# Shaping a minibinder against a deazaflavin-dependent oxidoreductase

The surface covered by the binder centered on a target helix with exposed hydrophobic side chains and flanking arginines, and extended onto neighboring strands, loops and a second helical region. The target was a nitroreductase family deazaflavin-dependent oxidoreductase from Protaetiibacter, possibly one domain of a larger protein.

Target sequence: MGFTPLPSGTYGAKQPTNRGIEGIITRYLVRQARKPRKPGSRNGAAVLALTTIGRKTGLERTNPVGYMEDGDGWLITASAAGGRYHPAWYYNLAENPDKAYIEVGGERIDVVATQLEPEEAERRFAEIIETSNRMTRRTLLGYRASTDRRIPILRLERA

Starting binder, an 85-residue design with four helices: MDEEFRRLFREFLEDIKKLYEENDDDDNDEEDEEFIAIVRRAFQRIRERLGDSEEAREFIRDYLRRQFDQHDAGADFEEFMERVR

Computed backbone of the complex, before any changes:
Amino acid sequence: MGFTPLPSGTYGAKQPTNRGIEGIITRYLVRQARKPRKPGSRNGAAVLALTTIGRKTGLERTNPVGYMEDGDGWLITASAAGGRYHPAWYYNLAENPDKAYIEVGGERIDVVATQLEPEEAERRFAEIIETSNRMTRRTLLGYRASTDRRIPILRLERA
Amino acid sequence: MDEEFRRLFREFLEDIKKLYEENDDDDNDEEDEEFIAIVRRAFQRIRERLGDSEEAREFIRDYLRRQFDQHDAGADFEEFMERVR
């Protein structure tokens, strides 16, 4: 039913706390993902809002996550700001990949997550970096340099 | 870092902290508008109290950008800054 999580790293950048300003920005980004896209604006928000089920609590947890469109689906990265540990939502999806939904451009979409195999993940991560604007590209390269953790790439498909 | 800027930055952080603690936030845009207003006020104070110091402005901008970067949200940061203007 689920997939096997990749191992954590042995070093990395500081993990986010989601308190104070981090909490305000998290809430802000989730609300932006929930808004309909404006005519003539750039193609959507840079993030989607991902809701997963906490594997220990059973409660919904919502996080803004960067994405790239991939046909009828979405690729998402478990970057965790280049931290040593994977984000909690990654483990939630690993256990229950079909108990999740996203919100993007004002639409709520039930999804199923699939973890890309290592070779494909490396190829798709490089593609994400190459197609990103200069600042995002610099940020993603920085994450890769900050940790020995393999950053998981997941594909989301409509349920 | 100049003592006046440190005091201004502390005021900014206290405004953010208060906003975070006061909202049990049920998903309306009021928190977002208040957040934008707090950031605008910080820049206005830089203009009024620090002679529109470029160093002070860049510090606040970089501080905010790093928070957005944690979510790979660089494009959202640029859009946010346009709303602040």

All structures and outcomes described here were computed, and none came from an assay. Each candidate added substitutions to the current lead, initially the starting binder, and was compared with it.

## 1. L19I and F80W

With L19I and F80W in the binder, predicted binding was steady. Binder position 19, in helix 1, still packed against target I24, and position 80, in helix 4, still rested on target Y28. Both substitutions preserved the character of the side chain, aliphatic or aromatic, which plausibly explained the tolerance. The current lead was retained.

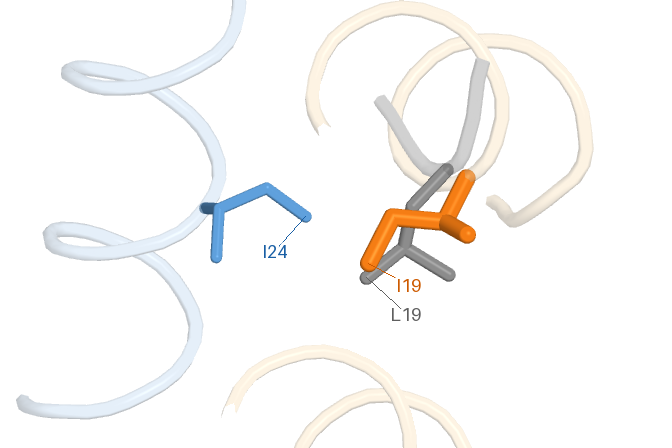
Binder substitution L19I beside target I24, with the old side chain gray, the new one orange and target residues blue. Only one of the repeated predictions is pictured each time, with dashes for its possible hydrogen bonds; only those that persist from model to model count as bonds in the text.

## 2. D29E and D69F

D29E and D69F likely left complex formation unaffected. In binder helix 2, the longer E29 lost the aspartate's salt bridge to target K35. In helix 3, F69 added packing against target M135 and T139 and kept a backbone hydrogen bond to target Y143. Gain and loss may have canceled, and neither substitution was kept.

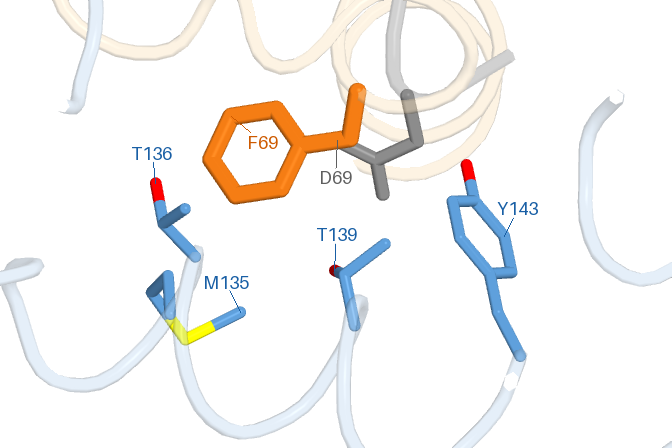
Binder substitution D69F with target M135, T136, T139 and Y143.

## 3. E31Q and A75F

After E31Q and A75F, predicted affinity held. Binder E31, in helix 2, had formed salt bridges with target R27 and R31. Neutral glutamine replaced these with hydrogen bonds, while binder D24 picked up a salt bridge to target R27. In helix 4, F75 reached target S41, A45 and A46, where alanine had made no lasting contact. The wider footprint brought no net benefit, so the current lead stood.

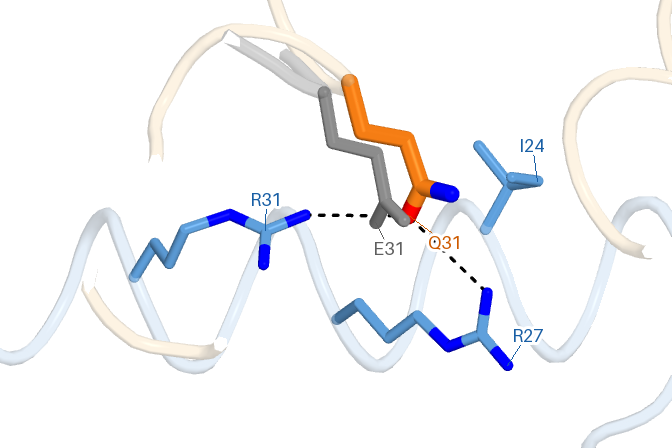
Binder substitution E31Q with target I24, R27 and R31.

## 4. N28S and D32Y

N28S and D32Y gave a worse binder in the prediction and were discarded. Both lay in binder helix 2, where position 28 only grazed target R31 before and after. Y32 still packed against target Y28 and R31 but could not reproduce the aspartate's salt bridge. Binder E31 also lost its bridge to that arginine, although binder D29 gained one, and binder H71 lost its hydrogen bond to target T26. The bulky ring may have disturbed this polar network.

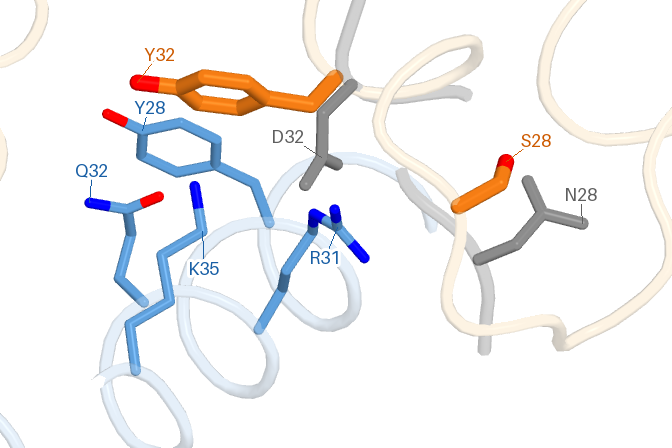
Binder substitutions D32Y and N28S with target Y28, R31, Q32 and K35.

## 5. L19I, F35L and F68L

With L19I, F35L and F68L in the binder, predicted binding worsened sharply. The complex could not be modelled reliably, leaving no new contacts to interpret. In the current lead, F35 in helix 2 covered target I21, I24 and I25, while F68 in helix 3 covered target I25, Y28 and L29. Since L19I had been tolerated earlier, suspicion fell on the loss of one or both rings. The candidate was dropped.

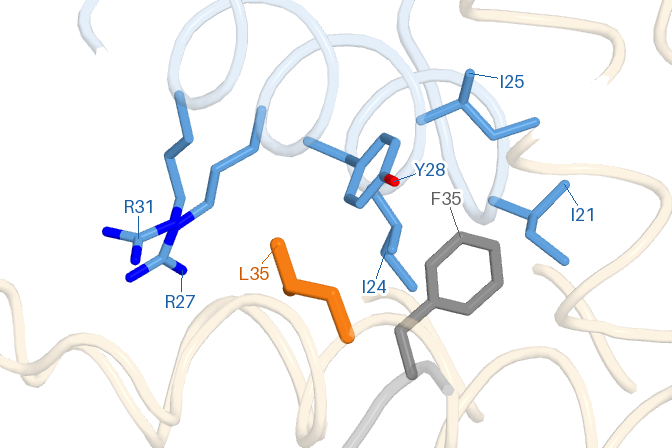
Binder substitution F35L with target I21, I24, I25, R27, Y28 and R31.

## 6. A75G and D76N

A75G and D76N, both in binder helix 4, likely had little effect on complex formation. G75 merely brushed target A45, and N76 packed against target L29 as the similarly shaped aspartate had. The charge at binder position 76 therefore seemed dispensable. The current lead was unchanged.

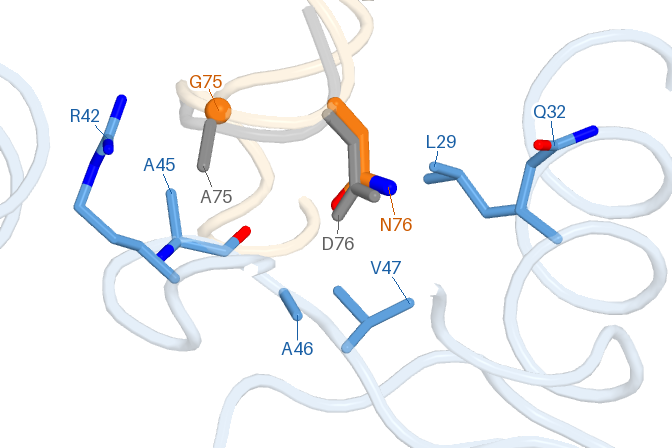
Binder substitutions D76N and A75G with target L29, Q32, R42, A45, A46 and V47.

## 7. A75Y and R83Y

Following A75Y and R83Y, computed affinity stayed about level. In binder helix 4, Y75 packed against target N43, G44 and N133 and hydrogen-bonded to the backbone of the last. Y83 exchanged the arginine's hydrogen bond to target Y28 for one to target K38. Binder position 75 had now accepted glycine and two aromatics without net gain, suggesting a permissive edge. Neither substitution was adopted.

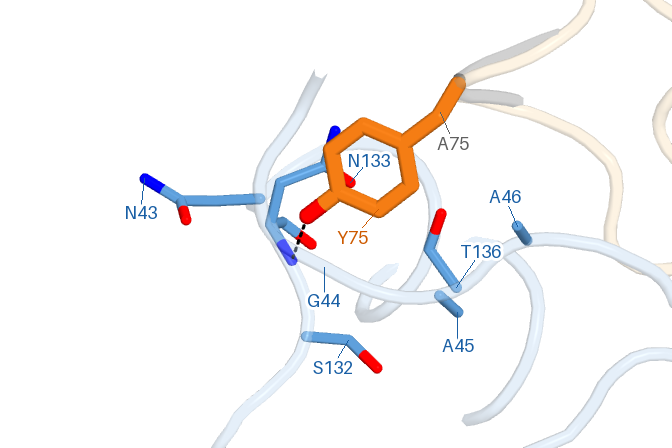
Binder substitution A75Y with target N43, G44, A45, A46, S132, N133 and T136.

## 8. D27Q and D32S

D27Q and D32S produced no appreciable change in predicted binding. Binder loop position 27 made no stable contact in either form. S32 kept the packing against target Y28 and offered target R31 a hydrogen bond in place of a salt bridge. This suggested that the difficulty in candidate 4 involved more than lost charge, perhaps tyrosine's bulk. The current lead remained.

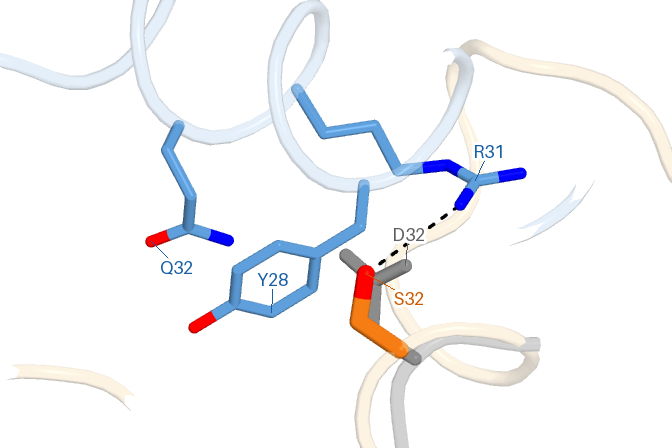
Binder substitution D32S with target Y28, R31 and Q32.

## 9. F35S and Q70R

With F35S and Q70R in the binder, predicted binding deteriorated greatly. Small, polar S35 scarcely reached target I24, whereas phenylalanine had covered three isoleucines. In binder helix 3, R70 kept its packing against target P16 and A81 and turned a hydrogen bond with target E22 into a salt bridge. Lost hydrophobic coverage was thus the likelier cause, though the substitutions were not separated. Both were rejected.

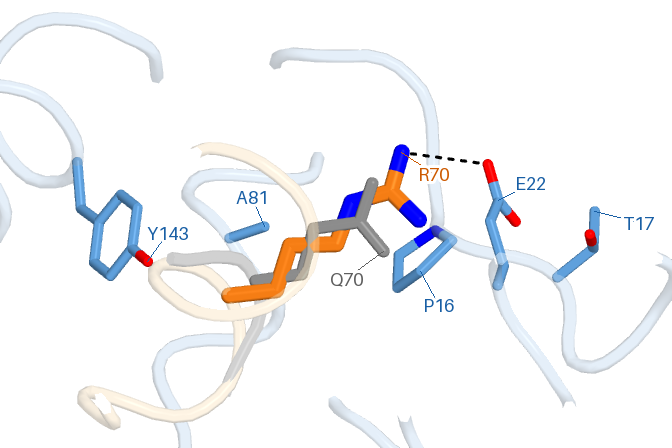
Binder substitution Q70R with target P16, T17, E22, A81 and Y143.

## 10. D25E, F68N and D72N

D25E, F68N and D72N were predicted to disfavor complex formation strongly and were set aside. Binder loop position 25 remained marginal, and N72, in another loop, traded a hydrogen bond to target S79 for packing against target L140. Binder N68 lost target Y28 and retained only glancing contact with target I25 and L29. A short amide was probably a poor cover for this nonpolar patch.

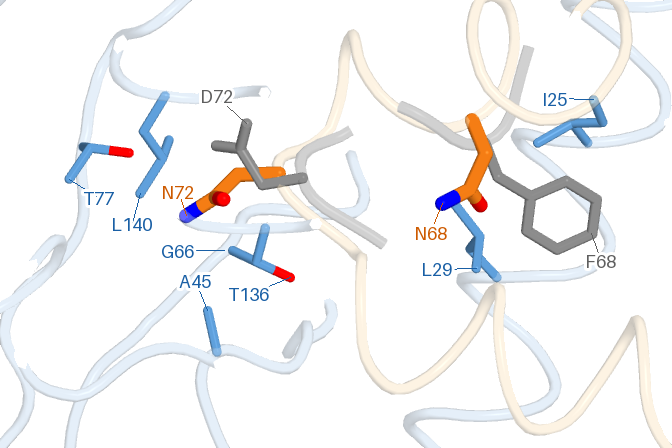
Binder substitutions D72N and F68N with target I25, L29, A45, G66, T77, T136 and L140.

## 11. L64F, F68Q and F80Y

As a result of L64F, F68Q and F80Y, predicted affinity fell steeply. No dependable binding arrangement emerged, so contacts could not explain the result. Binder L64, in helix 3, had lain at the fringe of target I21 and I25, and binder F80 against target Y28. Aromatics at these positions apparently could not rescue a design lacking F68, and may have caused problems themselves. None was kept.

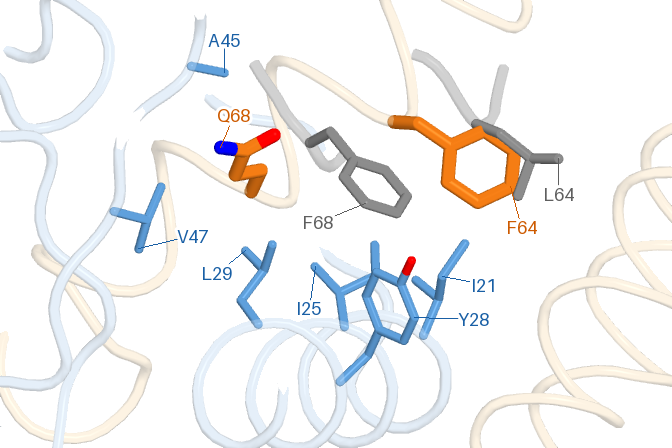
Binder substitutions F68Q and L64F with target I21, I25, Y28, L29, A45 and V47.

## 12. N23I and F68L

N23I and F68L made a much worse predicted binder and were not retained. Binder loop position 23 only skimmed target R27 in either form. L68 still packed against target I25 and L29 but no longer against Y28, and binder Y20 and E31 lost some packing too. Hydrophobicity alone seemed insufficient at binder position 68, where the ring's reach probably mattered.

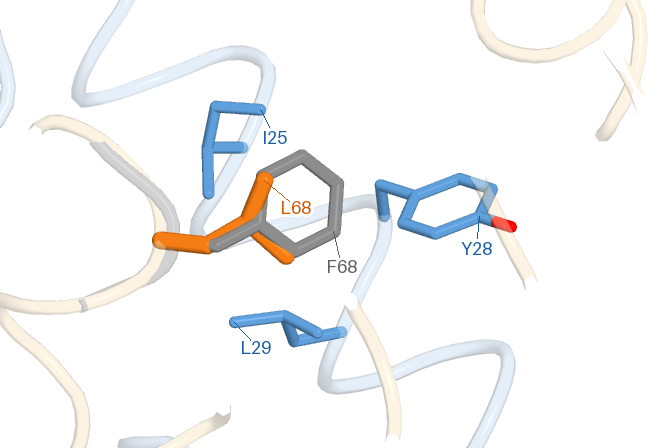
Binder substitution F68L with target I25, Y28 and L29.

## 13. Y20F, Q70M and D72G

With Y20F, Q70M and D72G in the binder, predicted binding was essentially unchanged. In helix 1, F20 preserved tyrosine's packing along the target helix and added target N18, so the hydroxyl appeared unnecessary. M70 packed against target E22 instead of hydrogen-bonding to it, and G72 gave up the bond to target S79. This tolerance at binder positions 70 and 72 pointed further toward F35S and F68N as the earlier liabilities. The current lead stayed.

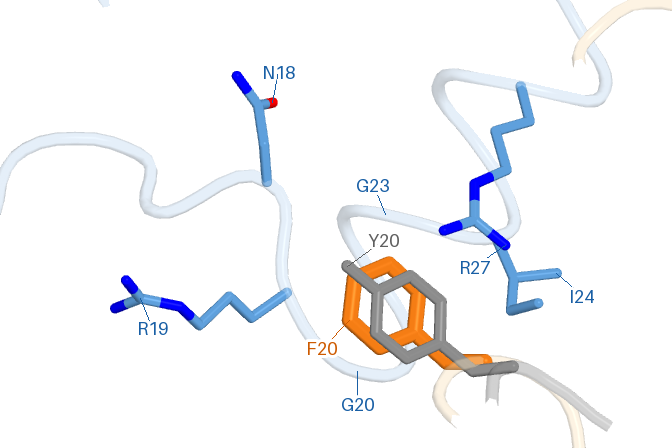
Binder substitution Y20F with target N18, R19, G20, G23, I24 and R27.

## 14. K17N, F35M and R57F

K17N, F35M and R57F likely favored complex formation, and this candidate became the current lead. Binder M35 packed against target I24 and Y28, giving up I21 and I25. Flexible and nonpolar, methionine may have fitted this surface in a way serine or branched leucine could not. N17, in binder helix 1, lightly touched target N18, G20 and I21, while F57, in helix 3, remained without stable target contact. The contacts did not establish which substitution was responsible.

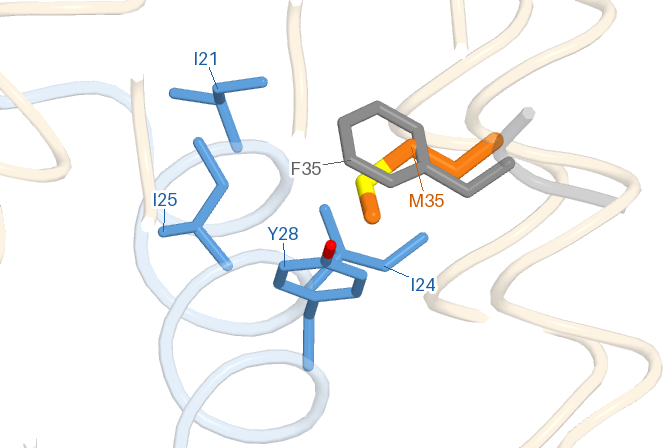
Binder substitution F35M with target I21, I24, I25 and Y28.

## 15. Q67M and D76A

As a result of Q67M and D76A, predicted affinity increased, and both were carried forward. Binder Q67, in helix 3, had sat against nonpolar target P16, I21 and I25. Methionine kept those contacts and added target E22, plausibly suiting the site better than an amide. A76 gave up packing against target L29 and V47 and a salt bridge to target R37 present in the current lead. Meanwhile, binder D69 gained packing and a backbone hydrogen bond with target A81. Either substitution could have contributed.

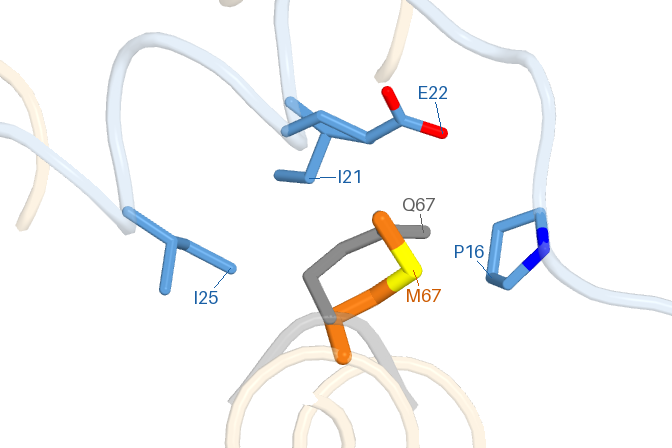
Binder substitution Q67M with target P16, I21, E22 and I25.

## The resulting design

Candidate 15 was best overall. It carried K17N, F35M, R57F, Q67M and D76A, had a confidently modelled interface, and was predicted to bind far better than the starting design.

Final binder: MDEEFRRLFREFLEDINKLYEENDDDDNDEEDEEMIAIVRRAFQRIRERLGDSEEAFEFIRDYLRRMFDQHDAGAAFEEFMERVR

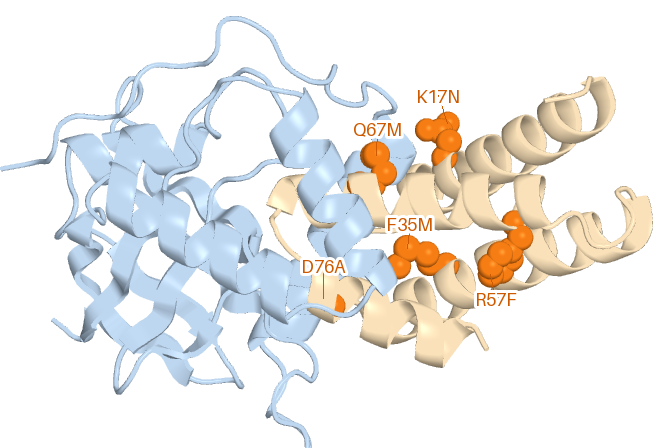
The final complex, with the target pale blue, the binder pale orange and the side chains that differ from the start as orange spheres.

## What the predictions favored on this surface

The predictions favored thorough nonpolar coverage of target I21, I24, I25, Y28 and L29. Phenylalanine at binder position 68 was the strongest preference: every candidate replacing it fared far worse, although each carried other substitutions. Methionines at binder positions 35 and 67 belonged to the best combination, supported by an aliphatic residue at 19 and aromatics at 20 and 80.

Around this core, binder positions 31 and 32 suited acidic or neutral hydrogen-bonding side chains facing target R27 and R31. Binder D69, H71 and D72 bonded to the adjacent target surface, though 69 and 72 tolerated replacement and 71 was never varied.

The changes to avoid were leucine or polar residues at binder position 68, serine and possibly leucine at 35, and probably a bulky ring at 32. Extra peripheral contacts from aromatics at 69 or 75 brought no net predicted gain.